Scientist: The target is a TerB family tellurite resistance protein from Bacteroidota: METAKNHALISDLIVLAKADDKIMASEYDFILRIATRMNVSQEEVDRLIEDPLPSLPIVSEIERITHFHKLILLMNVDWEAHQKEVEVVRNFGLKLGIRPGAIDQILLRTQQYENRVIPAEELIQIFQTYYN

The starting design is a 66-residue minibinder: SEEYRLDRAWAAIQNLPAVVRAFQQKEANIRSGMDPEEAEREYRARMRELNAEYQRRLQEIWEASQ

Folding the sequences together gives this model.
């Protein structure tokens, strides 16, 4: 159960990284850092790159927010977000059940930071605005 | 640099769980009957602590990248 969930979460990151056909070294390194914290080995990551698992539904809103944050960070880890990656992240946000207004605001605010890293506090504030 | 960018992204990931717990604690306090204005003040106080810790970590990462 936990292993399959972790593999599906890693697979979402892999699908995003593959949006432009090639996983960049910085993206691969970022995925490995996340995988290590989930007890998913580099060998398992490499297998998932060849055959990603389908996304699993995430019921908890906090877990959806957390997963979306990782996708945003991955998209920007090599400094430049490509248009295809932006669209893939947007589609993941919609599949996660995040309101389109919140998705758009998060993407806009992230691009306004020089480091392309939106602080967690602001992420929560944006979700609170669209939550009610 | 690549390492700098990765370290900053990782710091953001490491900060998020504490922020989430602070938000959840506010909601739990309100459900338990705490005055919502008081719960908000405690949440904001906790968020200021967490942001200060986060900013110190970002400064350390910047200094290490020089």
């Amino acid at each position: 159960m936990e292993t399959a969930k972790n593999h599906a979460l890693i697979s979402d990151l892999i699908v995003l990284a593959k949006a432009d056909d090639k996983i960049m070294a910085s993206e691969y390194d970022f995925i490995l850092r996340i995988a290590t914290r989930m007890n998913v080995s580099q060998e398992e990551v490499d297998r998932l790159i060849e055959d990603p698992l389908p996304s699993l539904p995430i019921v908890s809103e906090i877990e959806r927010i957390t997963h979306f944050h990782k996708l945003i960070l991955l998209m920007n880890v090599d400094w430049e977000a490509h248009q295809k990656e932006v669209e893939v992240v947007r589609n993941f946000g919609l599949k996660l059940g995040i309101r389109p207004g919140a998705i758009d605001q998060i993407l806009l605010r992230t691009q306004q930071y020089e480091n392309r890293v939106i602080p967690a506090e602001e992420l929560i504030q944006i979700f609170q605005t669209y939550y009610n | 640099s690549e390492e700098y960018r990765l370290d900053r992204a990782w710091a953001a990931i490491q900060n998020l769980p504490a922020v989430v717990r602070a938000f959840q604690q506010k909601e739990a306090n309100i459900r338990s009957g705490m005055d919502p204005e008081e719960a908000e003040r405690e949440y904001r106080a906790r968020m200021r602590e967490l942001n200060a810790e986060y900013q110190r970590r970002l400064q350390e990462i910047w200094e290490a990248s020089q």

Where do they meet?

Colleague: The binder's first helix lies across a mostly helical site. There the target offers nonpolar side chains, including Phe30, Ile34, Leu73 and Ile124, alongside charged Arg33 and Arg37. The binder's second helix reaches target Glu121. All structures and binding effects here are model predictions, not experimental findings.

Scientist: Each round is compared with the baseline, the best binder so far. What does aspartate in place of Leu6 do?

Colleague: It ranks lower. Leu6, on the first helix, rests against target Asp29, Phe30, Arg33 and Val77, and the variant has no reliable placement. Aspartate probably sacrifices nonpolar contact while bringing negative charge near Asp29.

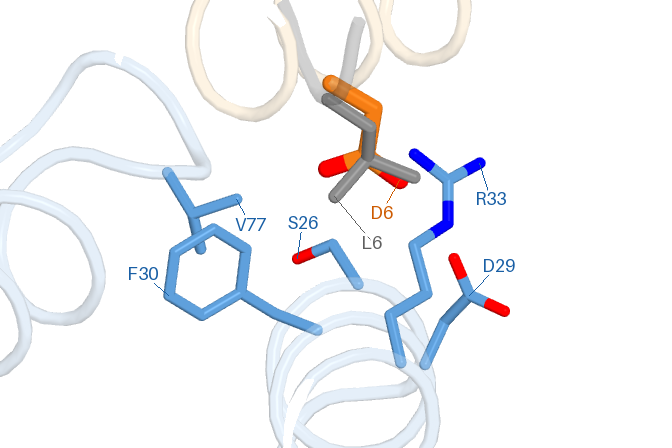
Aspartate in place of Leu6 near target Asp29, Phe30 and Val77, with the old side chain gray, the new orange and target residues blue. Dashes in these pictures mark polar contacts in a single prediction; a bond that most other predictions lack is treated as absent in the text.

Scientist: And that substitution together with methionine in place of Asn15?

Colleague: The pair also comes out behind in the prediction. Binder Asn15 only grazes target Ala120, and with the docking again uncertain, methionine there does not appear to compensate for the aspartate.

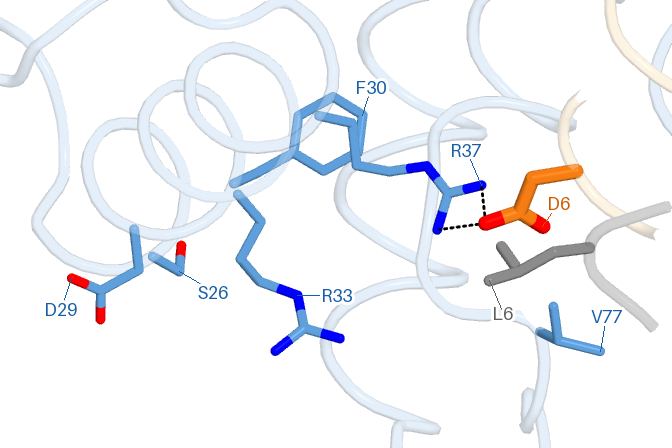
Aspartate in place of Leu6, with target Asp29, Phe30, Arg33 and Val77.

Scientist: What about isoleucine in place of Glu2 and alanine in place of Leu16?

Colleague: That ranks far lower. Binder Glu2 hydrogen-bonds to the backbone of target Ser26, while Leu16 nestles among target Thr66, His69 and Ala120. No dependable complex emerges. Alanine may leave a cavity, though this round cannot separate the substitutions.

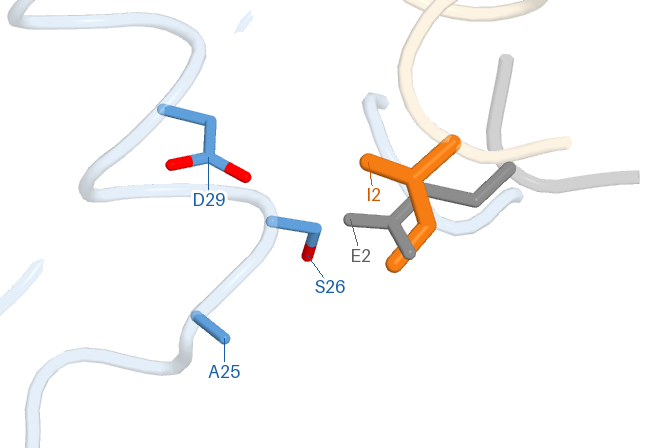
Isoleucine in place of Glu2, with target Ala25, Ser26 and Asp29.

Scientist: Suppose isoleucine in place of Glu2 comes with lysine in place of Asn51.

Colleague: The ranking is about level. Isoleucine still touches target Ser26, without the hydrogen bond. On the second helix, Asn51 has no steady partner and lysine merely brushes target Glu121, whose salt bridge to binder Arg44 disappears. Neither lost bond seems essential here.

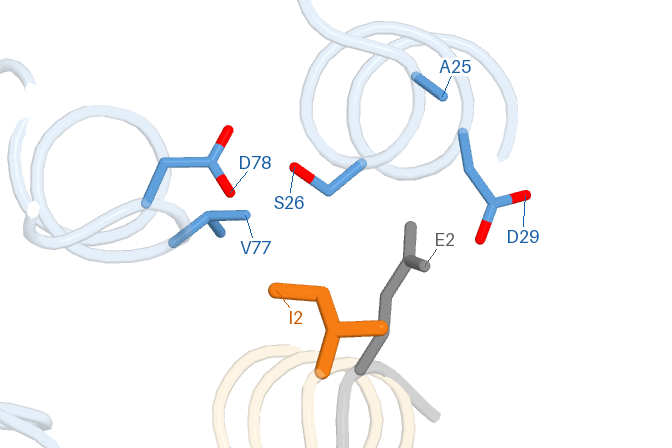
Isoleucine in place of Glu2, with target Ser26, Asp29 and Val77.

Scientist: How about methionine in place of Leu6, with proline in place of Arg44?

Colleague: They are predicted to impair binding. Leu6's packing and Arg44's salt bridge give way to an uncertain arrangement. Methionine is more flexible than leucine, and proline removes a charge and may distort the second helix, so either could be responsible.

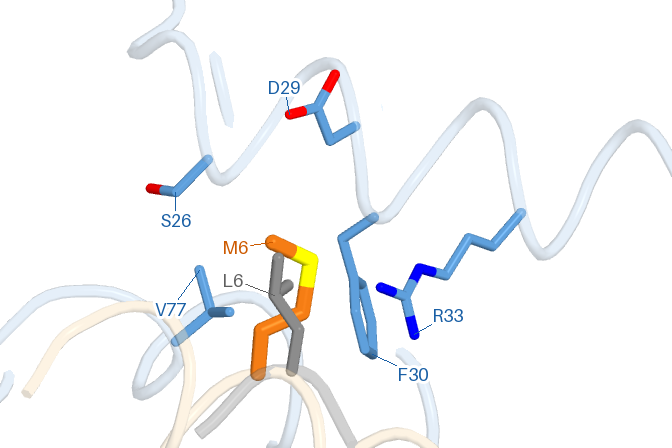
Methionine in place of Leu6, with target Asp29, Phe30, Arg33 and Val77.

Scientist: Leucine in place of Ile13, plus glutamine in place of Leu16?

Colleague: This comes out far behind in the prediction. Ile13, midway along the first helix, meets target Phe30, Ile34, Lys70 and Leu73. The variant cannot be placed reliably, perhaps because one nonpolar contact changes shape while another turns polar.

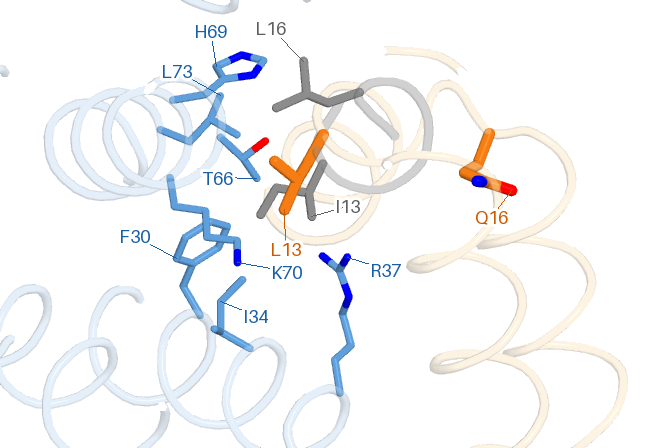
Leucine in place of Ile13 and glutamine in place of Leu16, with target Phe30, Thr66, His69 and Leu73.

Scientist: And glutamine in place of Leu16 alone?

Colleague: It too ranks far lower, so this substitution suffices to unsettle the modelled complex. The patch formed by target Thr66, His69 and Ala120 seems to need leucine's hydrocarbon bulk. Burying an amide is costly unless it finds hydrogen-bond partners.

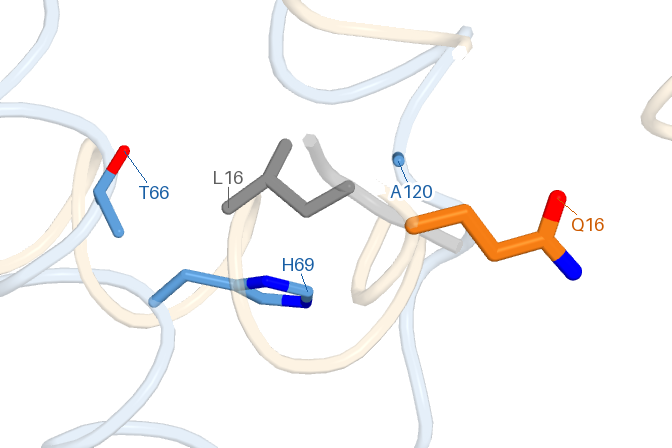
Glutamine in place of Leu16, laid onto the earlier design's pose, with target Thr66, His69 and Ala120.

Scientist: What happens with phenylalanine in place of Val19 and arginine in place of Met47?

Colleague: Predicted binding is essentially unchanged. Phenylalanine keeps valine's contact with target Ala120 and reaches Glu121. Arginine lies against that glutamate as methionine does and adds a salt bridge, but binder Arg44 loses its own, possibly an even trade.

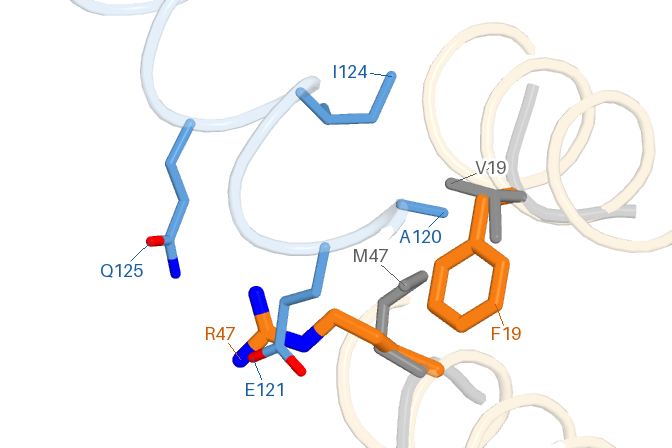
Phenylalanine in place of Val19 and arginine in place of Met47, with target Ala120, Glu121 and Ile124.

Scientist: What about arginine in place of Ile13?

Colleague: It is predicted to impair binding severely, and no trustworthy pose results. A long, charged side chain probably fits poorly where isoleucine meets target Phe30, Ile34 and Leu73, especially beside the target's positive Lys70.

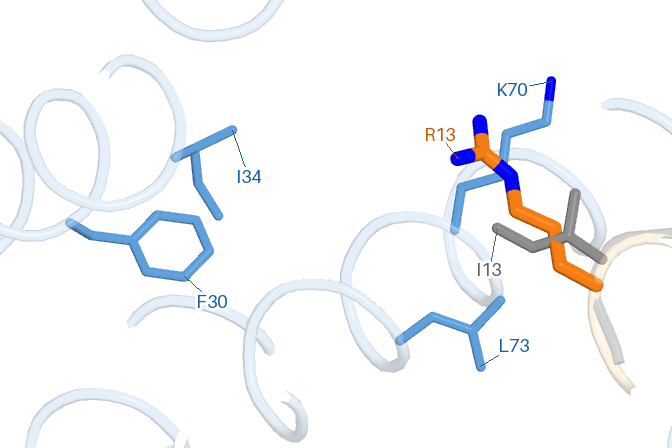
Arginine in place of Ile13, with target Phe30, Ile34, Lys70 and Leu73.

Scientist: Threonine in place of Asp7?

Colleague: That ranks lower, leaving the starting design as the baseline. Asp7 forms a salt bridge with target Arg33, while threonine's contacts are uncertain. The lost charge could matter, as could threonine's branching near the backbone, which suits helices poorly.

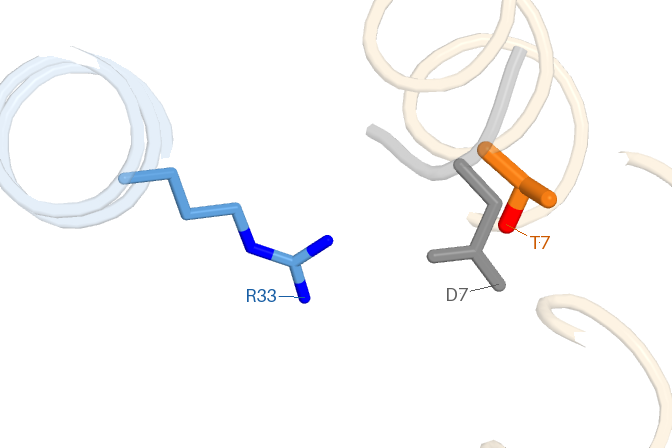
Threonine in place of Asp7, with target Arg33.

Scientist: Phenylalanine in place of Trp10?

Colleague: The modelled interface improves greatly, and this becomes the baseline. Phenylalanine retains tryptophan's contacts with target Arg33, Ile34 and Arg37 and adds Phe30. Binder Val20 gains target Ile124, although binder Ala9, Ala12 and Ile13 lose some packing. The smaller ring may let the helix seat more comfortably.

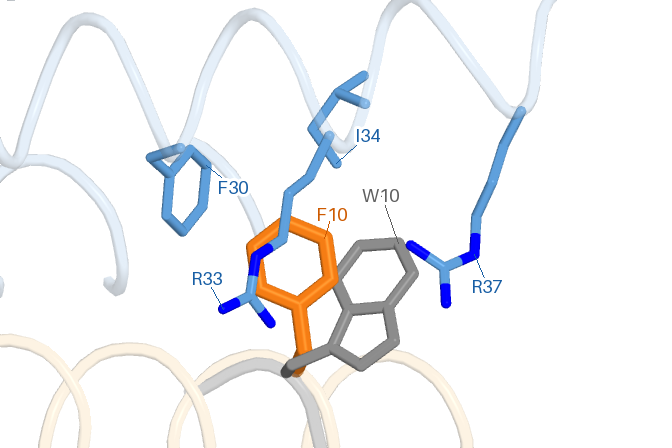
Phenylalanine in place of Trp10, with target Phe30, Arg33, Ile34 and Arg37.

Scientist: From there, what does serine in place of Asp7 do?

Colleague: It ranks about the same, so aspartate stays. The salt bridge to target Arg33 dwindles to a glancing touch and appears dispensable here. Threonine's setback may therefore reflect its shape, or the different baseline.

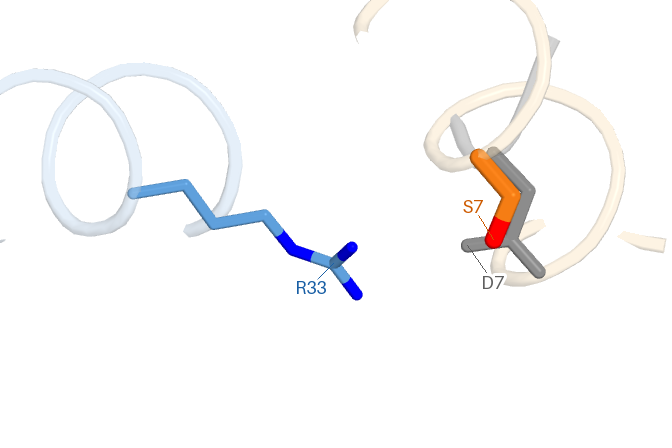
Serine in place of Asp7, with target Arg33.

Scientist: And leucine in place of Arg5, with methionine in place of Ala12?

Colleague: The modelled interface deteriorates sharply. Leucine stays against target Trp79 but cannot reproduce arginine's hydrogen bond to the target's Val77 backbone. Methionine presses on target Val117, which alanine only skims, while binder Ala9 and Leu16 lose target Leu73 and Thr66, respectively. The missing bond, crowding, or both could explain it.

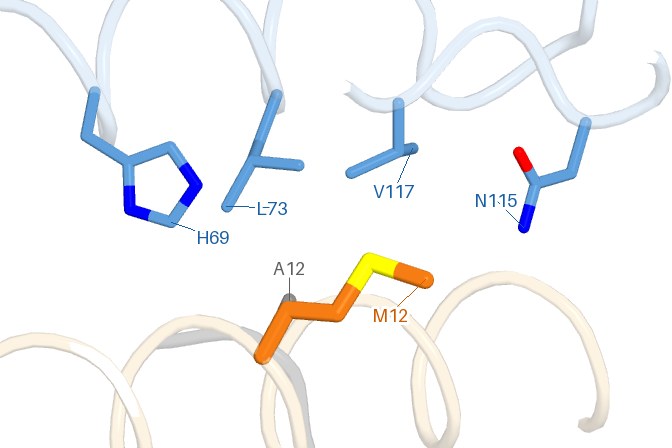
Methionine in place of Ala12, with target His69, Leu73 and Val117.

Scientist: What about tryptophan in place of Phe10, with histidine in place of Leu16?

Colleague: The pair ranks far lower and lacks a convincing pose. It undoes the favorable ring change and puts a polar ring where leucine now meets target Thr66, His69, Ala120 and Leu123. Histidine's own share cannot be isolated.

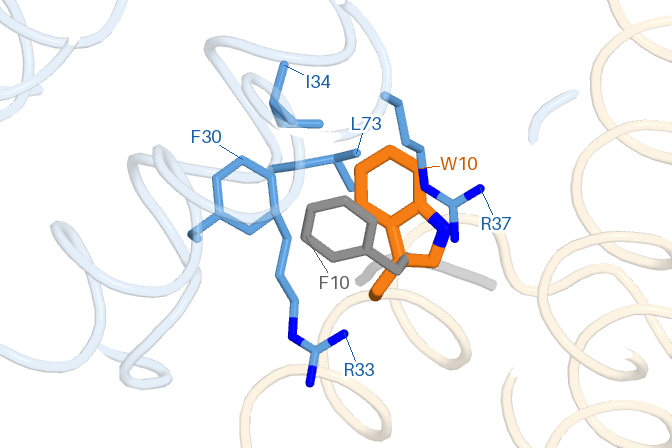
Tryptophan in place of Phe10, with target Phe30, Arg33, Ile34 and Arg37.

Scientist: How do isoleucine in place of Glu2 and alanine in place of Leu16 fare on this baseline?

Colleague: Again they fall far behind in the prediction, with the docking unresolved. Binder Phe10 apparently cannot offset giving up both Glu2's hydrogen bond to target Ser26 and Leu16's bulk.

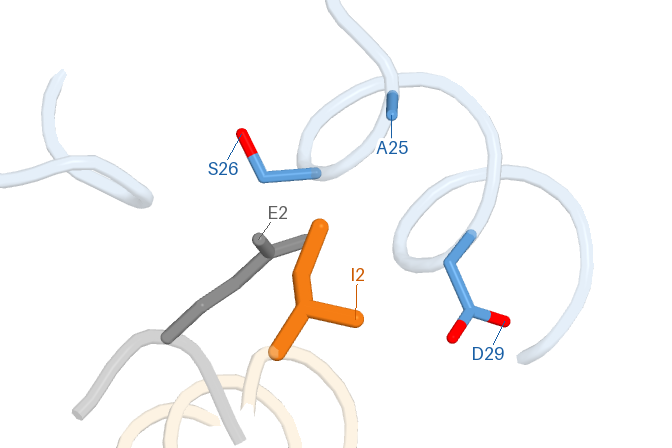
Isoleucine in place of Glu2, with target Ala25, Ser26 and Asp29.

Scientist: Tyrosine in place of Leu6, and histidine in place of Ile13?

Colleague: Together they are predicted to impair binding greatly. The original side chains flank target Phe30, with Leu6 also reaching target Val77 and Ile13 reaching target Leu73. The variant's placement is unclear, but rigid, more polar rings may fit these spaces badly.

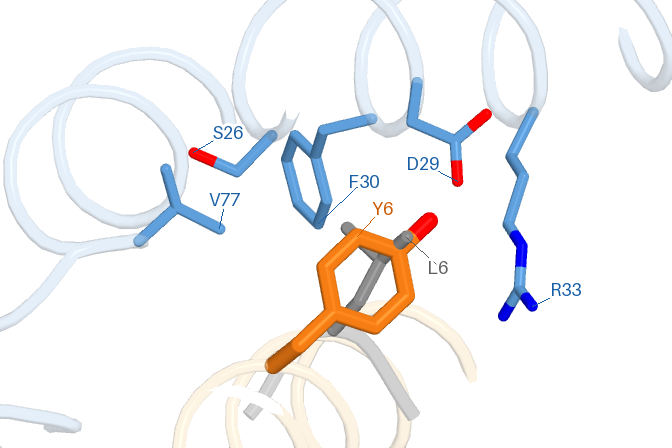
Tyrosine in place of Leu6, with target Phe30, Arg33 and Val77.

Scientist: What about asparagine in place of Gln14 and valine in place of Met47?

Colleague: That ranks higher, and both enter the baseline. Glutamine hardly reaches target Arg37, whereas the shorter asparagine hydrogen-bonds to it. Valine preserves methionine's contact with target Glu121. Binder Glu2 loses its hydrogen bond, and Ala9 its packing against target Leu73. The new bond plausibly helps, but neither substitution appears alone.

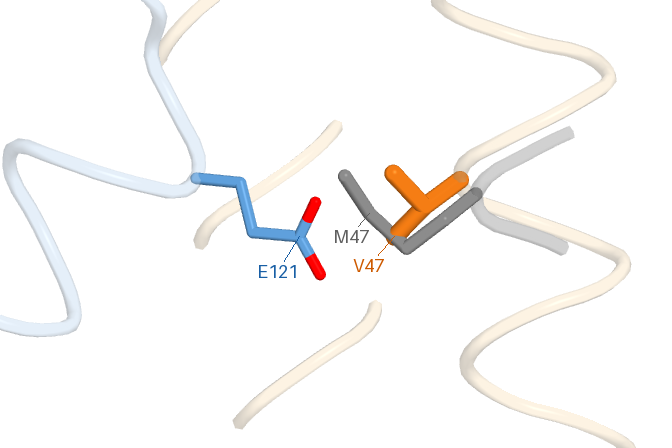
Valine in place of Met47, with target Glu121.

Scientist: And isoleucine in place of Glu2 by itself?

Colleague: It ranks far lower. Glutamate sits against target Ser26, near the like-charged Asp29, whereas isoleucine meets target Val77 and the binder shifts. Despite new contacts farther along the helix, binder Leu6 loses target Phe30 and Arg33, and Asp7 loses its salt bridge. This substitution was tolerated alongside binder Lys51 earlier, so its cost seems to depend on the surrounding sequence.

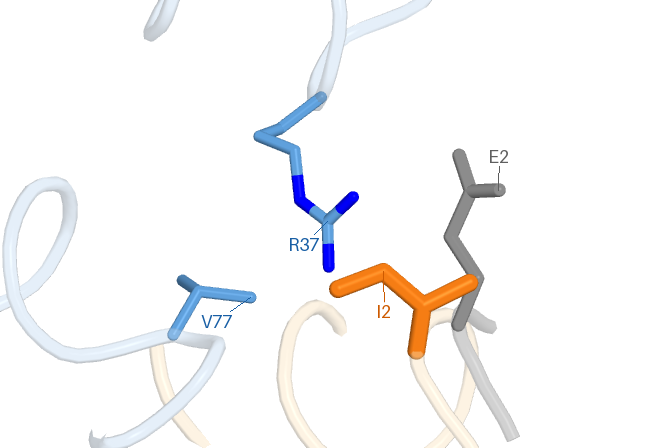
Isoleucine in place of Glu2, with the old binder laid onto the new pose and target Arg37 and Val77 drawn.

Scientist: What do serine in place of Arg8 and glutamine in place of Ala9 do?

Colleague: They come out ahead in the prediction and are kept. Serine gives up arginine's contact with target Asn115. Where alanine only brushes target Phe30 and Leu73, glutamine lies against Leu73 and Val77 and hydrogen-bonds to the Leu73 backbone. Binder Arg5 gains bonds to the backbones of target Asn76 and Asn115, while Leu6 trades target Arg33 for Asp29. Glutamine may fill a gap while serine makes room for Arg5, but the credit belongs to the pair.

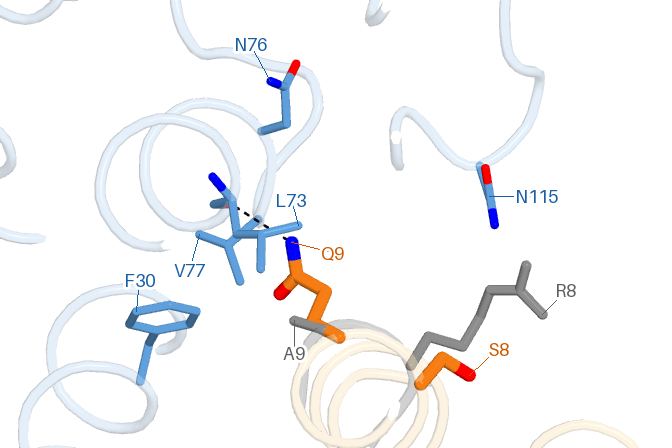
Serine in place of Arg8 and glutamine in place of Ala9, with target Leu73, Asn76, Val77 and Asn115.

Scientist: Which design ranks highest overall?

Colleague: The one carrying Ser8, Gln9, Phe10, Asn14 and Val47, which ranks far above the start and has a confidently predicted interface: SEEYRLDSQFAAINNLPAVVRAFQQKEANIRSGMDPEEAEREYRARVRELNAEYQRRLQEIWEASQ

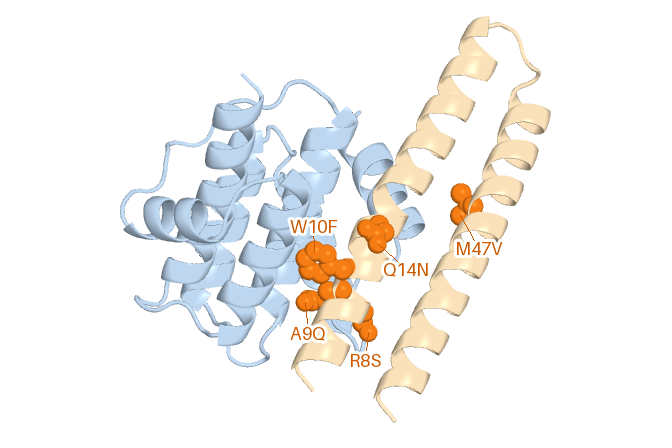
The final complex, with the target pale blue, the binder pale orange and side chains that differ from the start as orange spheres.

Scientist: So what does this target want from a binder?

Colleague: The predictions favor a nonpolar stripe along the first helix. Binder Leu6, Phe10 and Ile13 gather around target Phe30, with phenylalanine much preferred to tryptophan. Binder Leu16 fills the patch by target His69 and Ala120, and Val19, Val20 and Phe23 extend the stripe to target Ile124.

Around it, the favored design uses polar side chains with definite partners: binder Arg5 and Gln9 bond to the target's backbone, and Asn14 to target Arg37, though their separate contributions are unresolved. Salt bridges to target Arg33 and Glu121 look more negotiable, and binder position 47 accepts varied side chains.

The predictions argue against aspartate at binder position 6, arginine at 13 and glutamine at 16, all of which put polarity into the stripe. They also suggest caution with threonine at 7, proline within a helix, and isoleucine at 2, which can shift the whole binder.